Engineer: How does a small helical binder cover a surface where oily side chains lie among charged groups and exposed backbone? Burying the first sheds water, but burying the others is costly unless they find partners. The target is methylated-DNA--[protein]-cysteine S-methyltransferase from Sporomusaceae.

Its sequence is: MVKVELASRVFSTSWGVMASLWSPQGLWELGFPRKTEKEAWADLRFSPTAAPESQAEDMAELAWEALAAQLQTYFQGFPVIFDVPLDWRGYTPFREKALRYVASVPYGCVCSYGEVSRAIGVPQGARAVGGAMHANRIPIVVPCHRVVAFGGKLGGFGGGLELKEALLFLERNIDN

The starting minibinder, of 72 residues, is: MPRLTERDRQESAEMKREALRRFVEKGYVTQAEVEELARQAENARNENDVKRAVGNFFEKTGLVGKIMARAQ

Analyst: Every structure here is a computed model of the two proteins together, and every binding outcome is a prediction drawn from such models, not a measurement. Each step mutates the best design so far and is compared with it.

Engineer: What about threonine in place of Leu4 and histidine in place of Val54?

Analyst: The pair comes out far behind in the prediction. Binder position 4, in a loop, loses the target's Asp175 and Asn176. In helix 3, Val54 rests on target Phe169, Leu170 and Asn173, whereas histidine misses Leu170. A polar ring may suit that oily patch poorly, but either mutation could be responsible.

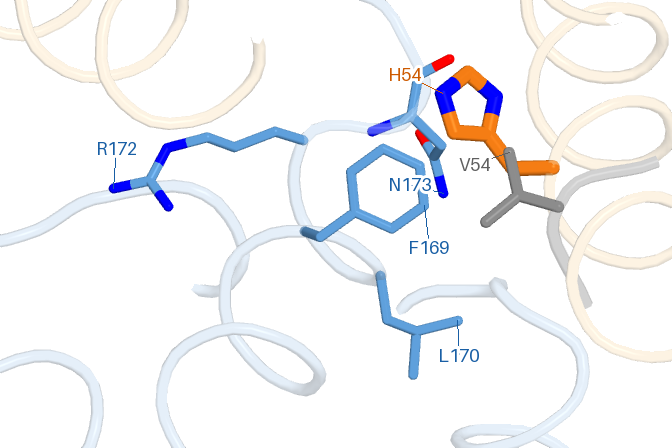
Histidine in place of Val54 near target Phe169 and Leu170, with the old side chain gray, the new one orange and target residues blue. These views use one predicted model apiece and draw its polar contacts as dashes; the discussion ignores those that don't recur across predictions.

Engineer: And tryptophan in place of Met68?

Analyst: The prediction is about level, so methionine stays. This helix 4 position keeps target Arg34 and Leu163, adding Phe32 and a hydrogen bond to the Pro33 backbone. Helix 3 meanwhile loses contacts with target Asn173 and Ile174, which may offset the additions.

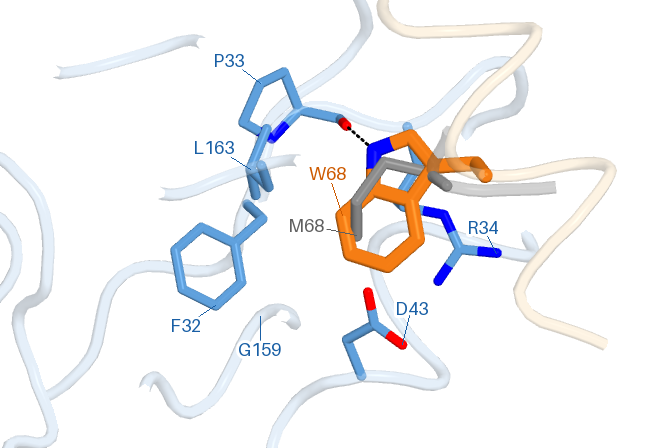
Tryptophan in place of Met68, with target Phe32, Pro33, Arg34 and Leu163.

Engineer: What does leucine in place of Tyr28 do?

Analyst: It falls behind in the prediction. From a binder loop, tyrosine lies against target Glu162 and hydrogen-bonds to it. Leucine has no hydroxyl to offer and hardly reaches the glutamate, which probably explains the loss.

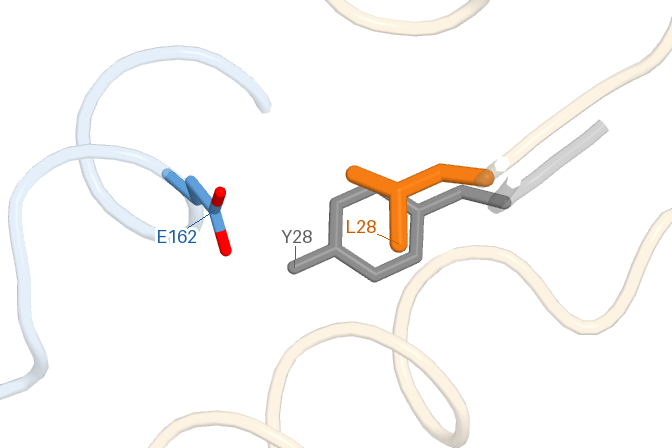
Leucine in place of Tyr28, beside target Glu162.

Engineer: Suppose we put leucine in place of Lys16 and glutamine in place of Phe23?

Analyst: That lands far behind in the prediction. In helix 1, Lys16 meets target Phe169 and bonds to the Arg172 backbone, while Phe23 covers target Glu165 and Ala166. The variant cannot be placed reliably on the target, so there are no new contacts to interpret.

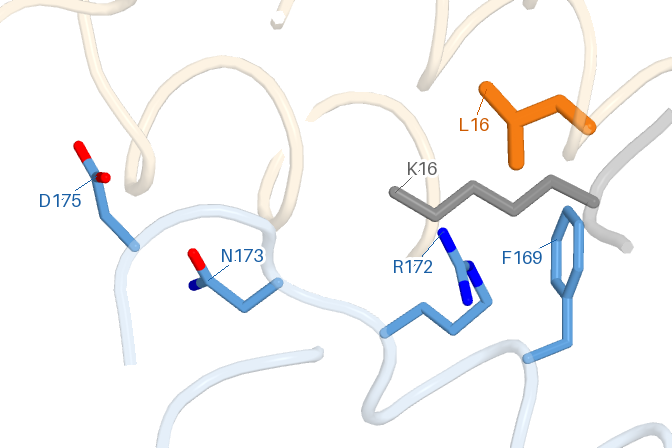
Leucine in place of Lys16, with target Phe169 and Arg172.

Engineer: How about glutamine in place of Ala71?

Analyst: It comes out ahead in the prediction and is carried forward. Alanine, in the loop at the binder's end, has no lasting contact. The longer glutamine hydrogen-bonds to the backbone of target Gly159, plausibly anchoring this edge of the interface.

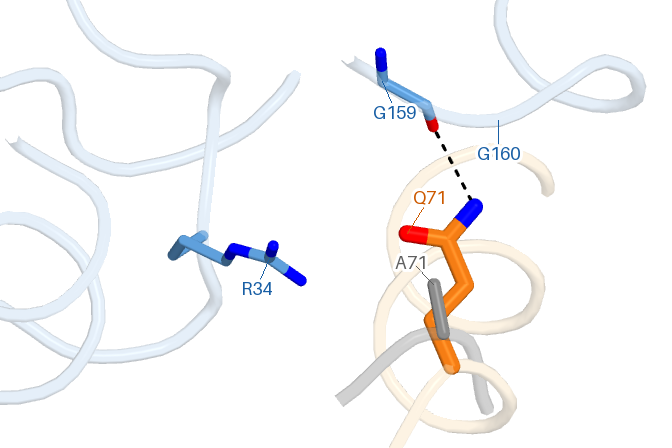
Glutamine in place of Ala71, near target Arg34, Gly159 and Gly160.

Engineer: What follows from serine in place of Ala13 and alanine in place of Met68?

Analyst: The prediction puts the pair behind. Position 13 in helix 1 has no steady partner either way. Met68 lies against target Arg34 and Leu163, with a backbone hydrogen bond to Arg34, while alanine only grazes Pro33 and Arg34. Lost packing is the likelier cause, though it is not isolated.

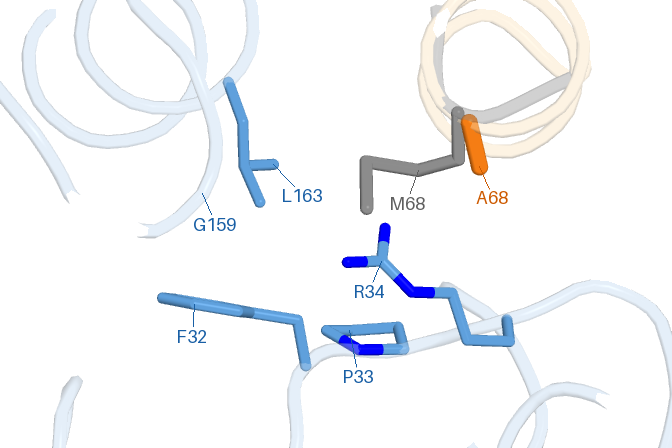
Alanine in place of Met68, with target Pro33, Arg34 and Leu163.

Engineer: And alanine in place of Lys16, with isoleucine in place of Phe58?

Analyst: This moves ahead in the prediction, and both mutations enter the best design so far. Alanine gives up lysine's backbone bond, here to target Asn173, and most of its packing. Isoleucine in helix 3 keeps target Trp15, Phe169 and Leu170 but loses Ala166. Elsewhere, binder Ala19 and Phe57 gain target Phe169, and binder Val64 gains Leu163, while some other contacts go. Repacking may explain the gain, but neither mutation alone earns the credit.

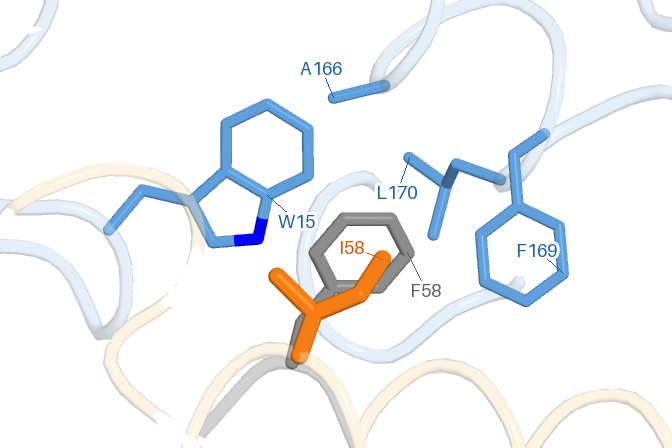
Isoleucine in place of Phe58, among target Trp15, Ala166, Phe169 and Leu170.

Engineer: What about glutamine in place of Lys51 and tyrosine in place of Phe57?

Analyst: They trail far behind in the prediction. Both sit in helix 3. Lysine stretches across target Gly77, Phe78, Pro79 and Ile174, and glutamine keeps only the first two. Tyrosine still meets target Phe169, but helix 4 loses contacts with Leu163. Shorter reach or an awkward hydroxyl could each contribute.

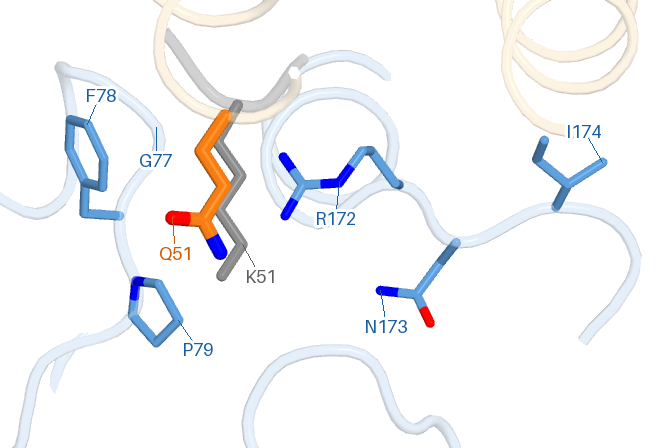
Glutamine in place of Lys51, with target Gly77, Phe78, Pro79 and Ile174.

Engineer: How do lysine in place of Tyr28 and valine in place of Gly55 fare?

Analyst: They come out behind in the prediction. Lysine trades tyrosine's hydrogen bond and packing for a salt bridge to target Glu162. Valine presses on target Gln76, which glycine only brushes, and its helix 3 neighbours lose contacts with Phe78 and Pro79. Added bulk may push the helix off that target loop.

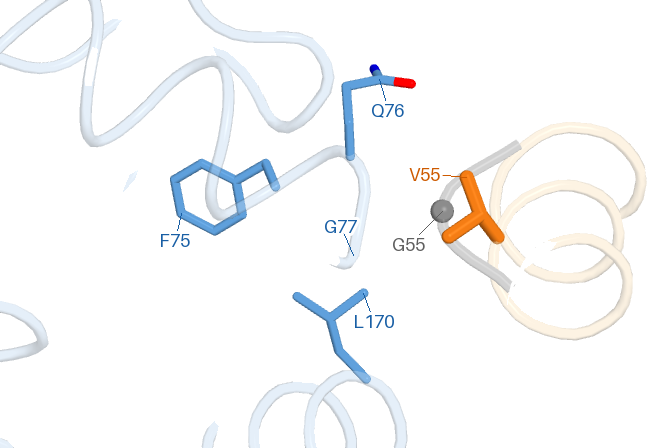
Valine in place of Gly55, near target Phe75, Gln76 and Gly77.

Engineer: And lysine in place of Ala16, with glycine in place of Ala19?

Analyst: The prediction places this ahead, so both are kept. The restored lysine lies on target Phe169 and bonds to the Arg172 backbone, while glycine largely withdraws from Phe169. Binder Ser12 gains target Ile174, and binder Met15 gains Arg172 and Asn173, although helices 3 and 4 shed some contacts. Helix 1 may settle better against this loop, through either mutation or both.

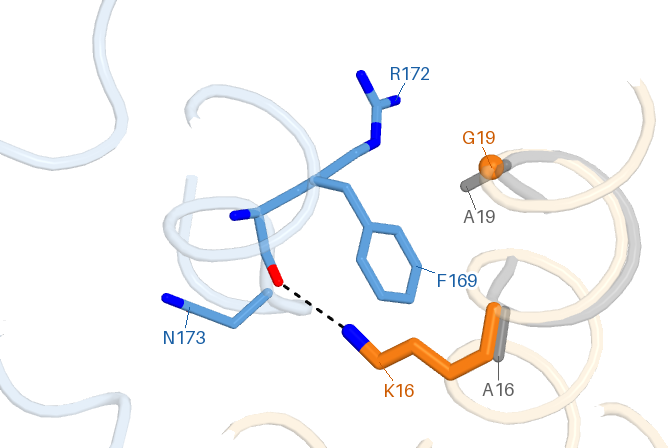
Lysine in place of Ala16 and glycine in place of Ala19, with target Phe169, Arg172 and Asn173.

Engineer: What does arginine in place of Gln71 do?

Analyst: It roughly ties in the prediction, and glutamine stays. Arginine retains the bond to the target's Gly159 backbone and adds packing there, but it nears target Arg34. Repulsion between like charges may cancel any benefit.

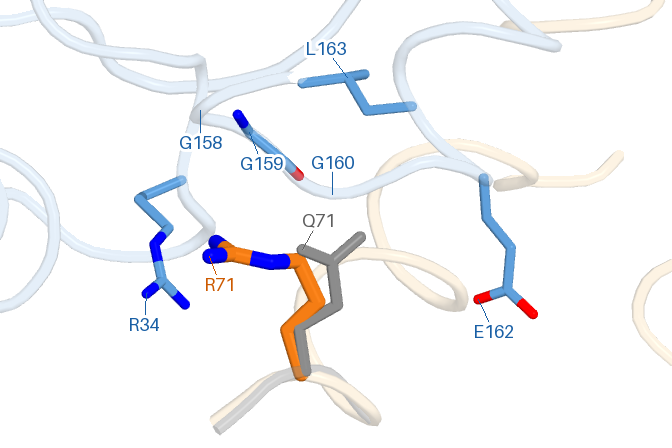
Arginine in place of Gln71, near target Arg34 and Gly159.

Engineer: What about valine in place of Arg22 and lysine in place of Gly55?

Analyst: That step drops far behind in the prediction, with no dependable bound arrangement. Valine cannot form the salt bridge from helix 1 to target Glu165, and lysine might crowd target Phe75, Gln76 and Gly77. Both ideas rest on the old contacts alone.

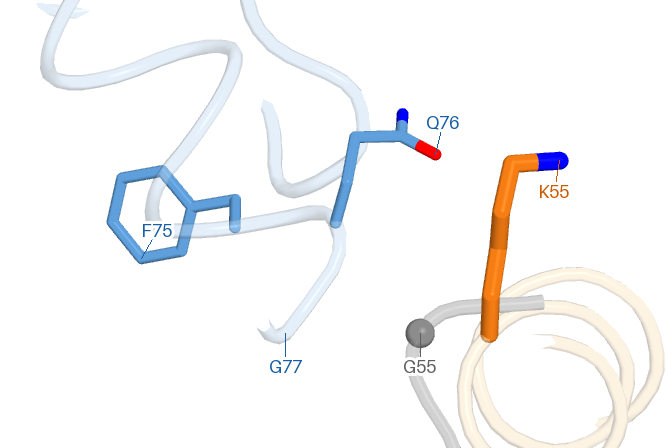
Lysine in place of Gly55, with target Phe75, Gln76 and Gly77.

Engineer: And phenylalanine in place of Ile58?

Analyst: The prediction is essentially unchanged, so isoleucine remains. Both touch target Trp15 and Leu170, and the ring adds Ala166 and Phe169 to no evident advantage. Either hydrophobic residue seems to serve, which cautions against crediting isoleucine for the earlier paired gain.

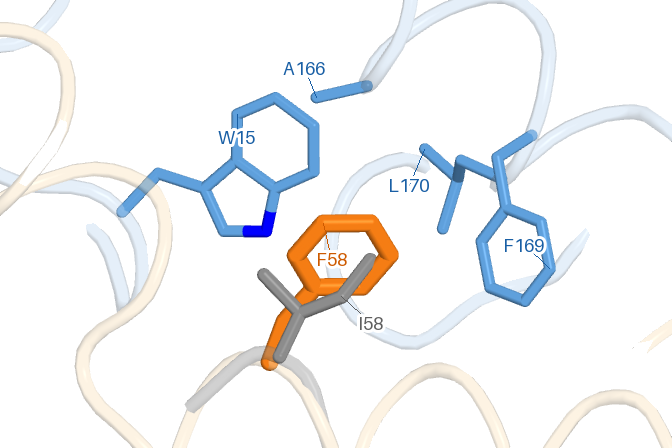
Phenylalanine in place of Ile58, among target Trp15, Ala166, Phe169 and Leu170.

Engineer: Suppose we put valine in place of Leu20 and asparagine in place of Tyr28?

Analyst: The design ends up far behind in the prediction. Valine in helix 1 still meets target Phe169, but binder Lys16 loses its backbone bond and Met15 loses packing. Asparagine, like leucine before it, scarcely reaches target Glu162. A new salt bridge to that glutamate from binder Arg70 apparently cannot compensate.

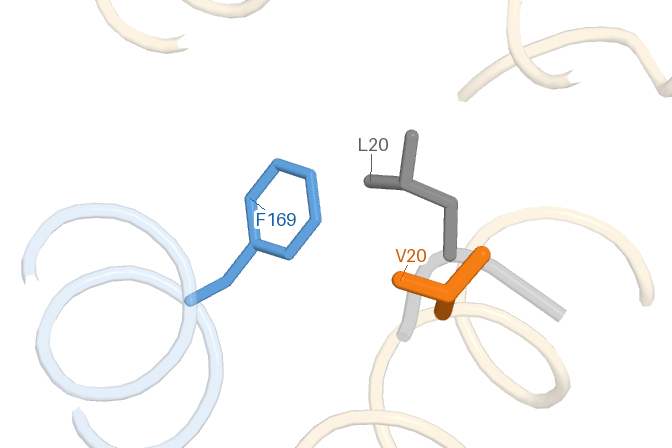
Valine in place of Leu20, beside target Phe169.

Engineer: How about tryptophan in place of Lys51 and phenylalanine in place of Arg52?

Analyst: These finish behind in the prediction. Both helix 3 rings touch target Phe78, as the old side chains do, but position 51 loses target Gly77, and helix 1 loses contacts with Arg172 and Asn173. The long carbon stems of lysine and arginine may already supply enough packing.

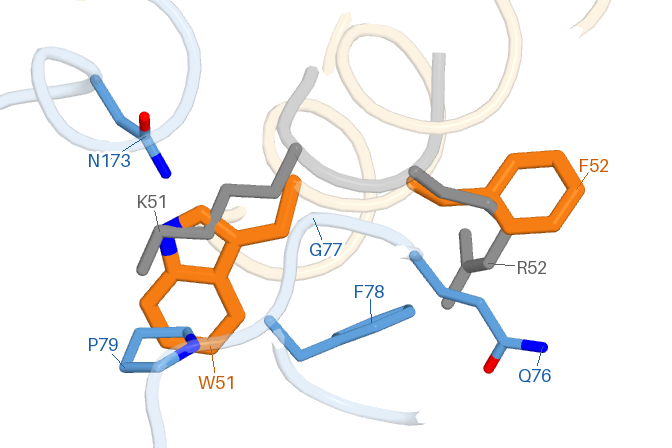
Tryptophan in place of Lys51 and phenylalanine in place of Arg52, with target Gly77, Phe78 and Pro79.

Engineer: And leucine in place of Met15, with arginine in place of Lys51?

Analyst: The prediction leaves them far behind. In helix 1, leucine keeps target Ile174 but loses Arg172 and Asn173. Arginine has the same partners as lysine, yet binder Ser12 loses its packing on target Ile174, and Glu47 its bond to that backbone. Even conservative mutations seem able to loosen the fit along this loop.

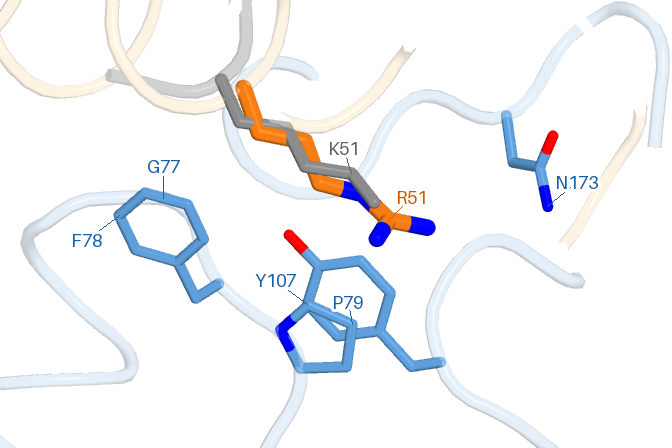
Arginine in place of Lys51, near target Gly77, Phe78 and Pro79.

Engineer: Which design is best overall?

Analyst: The one with glycine in place of Ala19, isoleucine in place of Phe58 and glutamine in place of Ala71, with Lys16 restored. It comes out far ahead of the start in the prediction, and its interface is modelled with confidence.

Its sequence is: MPRLTERDRQESAEMKREGLRRFVEKGYVTQAEVEELARQAENARNENDVKRAVGNFIEKTGLVGKIMARQQ

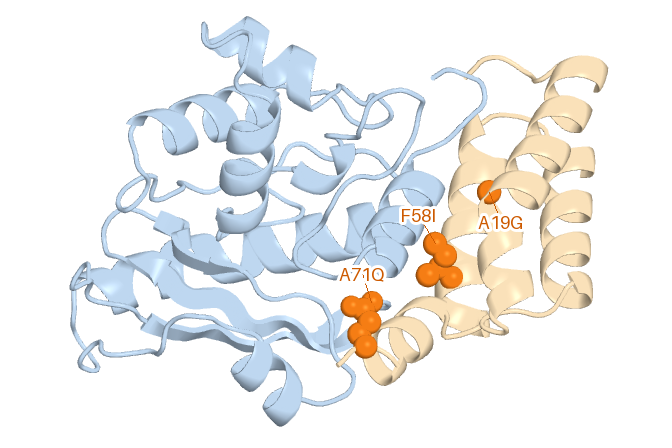
The whole final complex, with the target pale blue, the binder pale orange and side chains that differ from the start as orange spheres.

Engineer: So what does this target want from a binder?

Analyst: The predictions favor a hydrophobic centre, with binder Leu20, Phe23, Val54 and isoleucine or phenylalanine at 58 covering target Trp15, Ala166, Phe169 and Leu170. Position 68 suits a large side chain, methionine or tryptophan, against target Arg34 and Leu163.

Around that centre, they favor binder Tyr28 and Lys26 at target Glu162, Arg22 at Glu165, and a long hydrogen-bond donor at 71 for the Gly159 backbone. Flexible binder Met15 and Lys16, with Gly19 nearby, follow the target loop from Arg172 to Ile174, while binder Lys51 lies along Gly77 to Pro79.

They disfavor replacing Tyr28 and, on the evidence of paired mutations only, adding bulk at 55, placing polar residues at 23 or 54, shrinking 68 or replacing Lys51. Extra contacts alone do not ensure better predicted binding.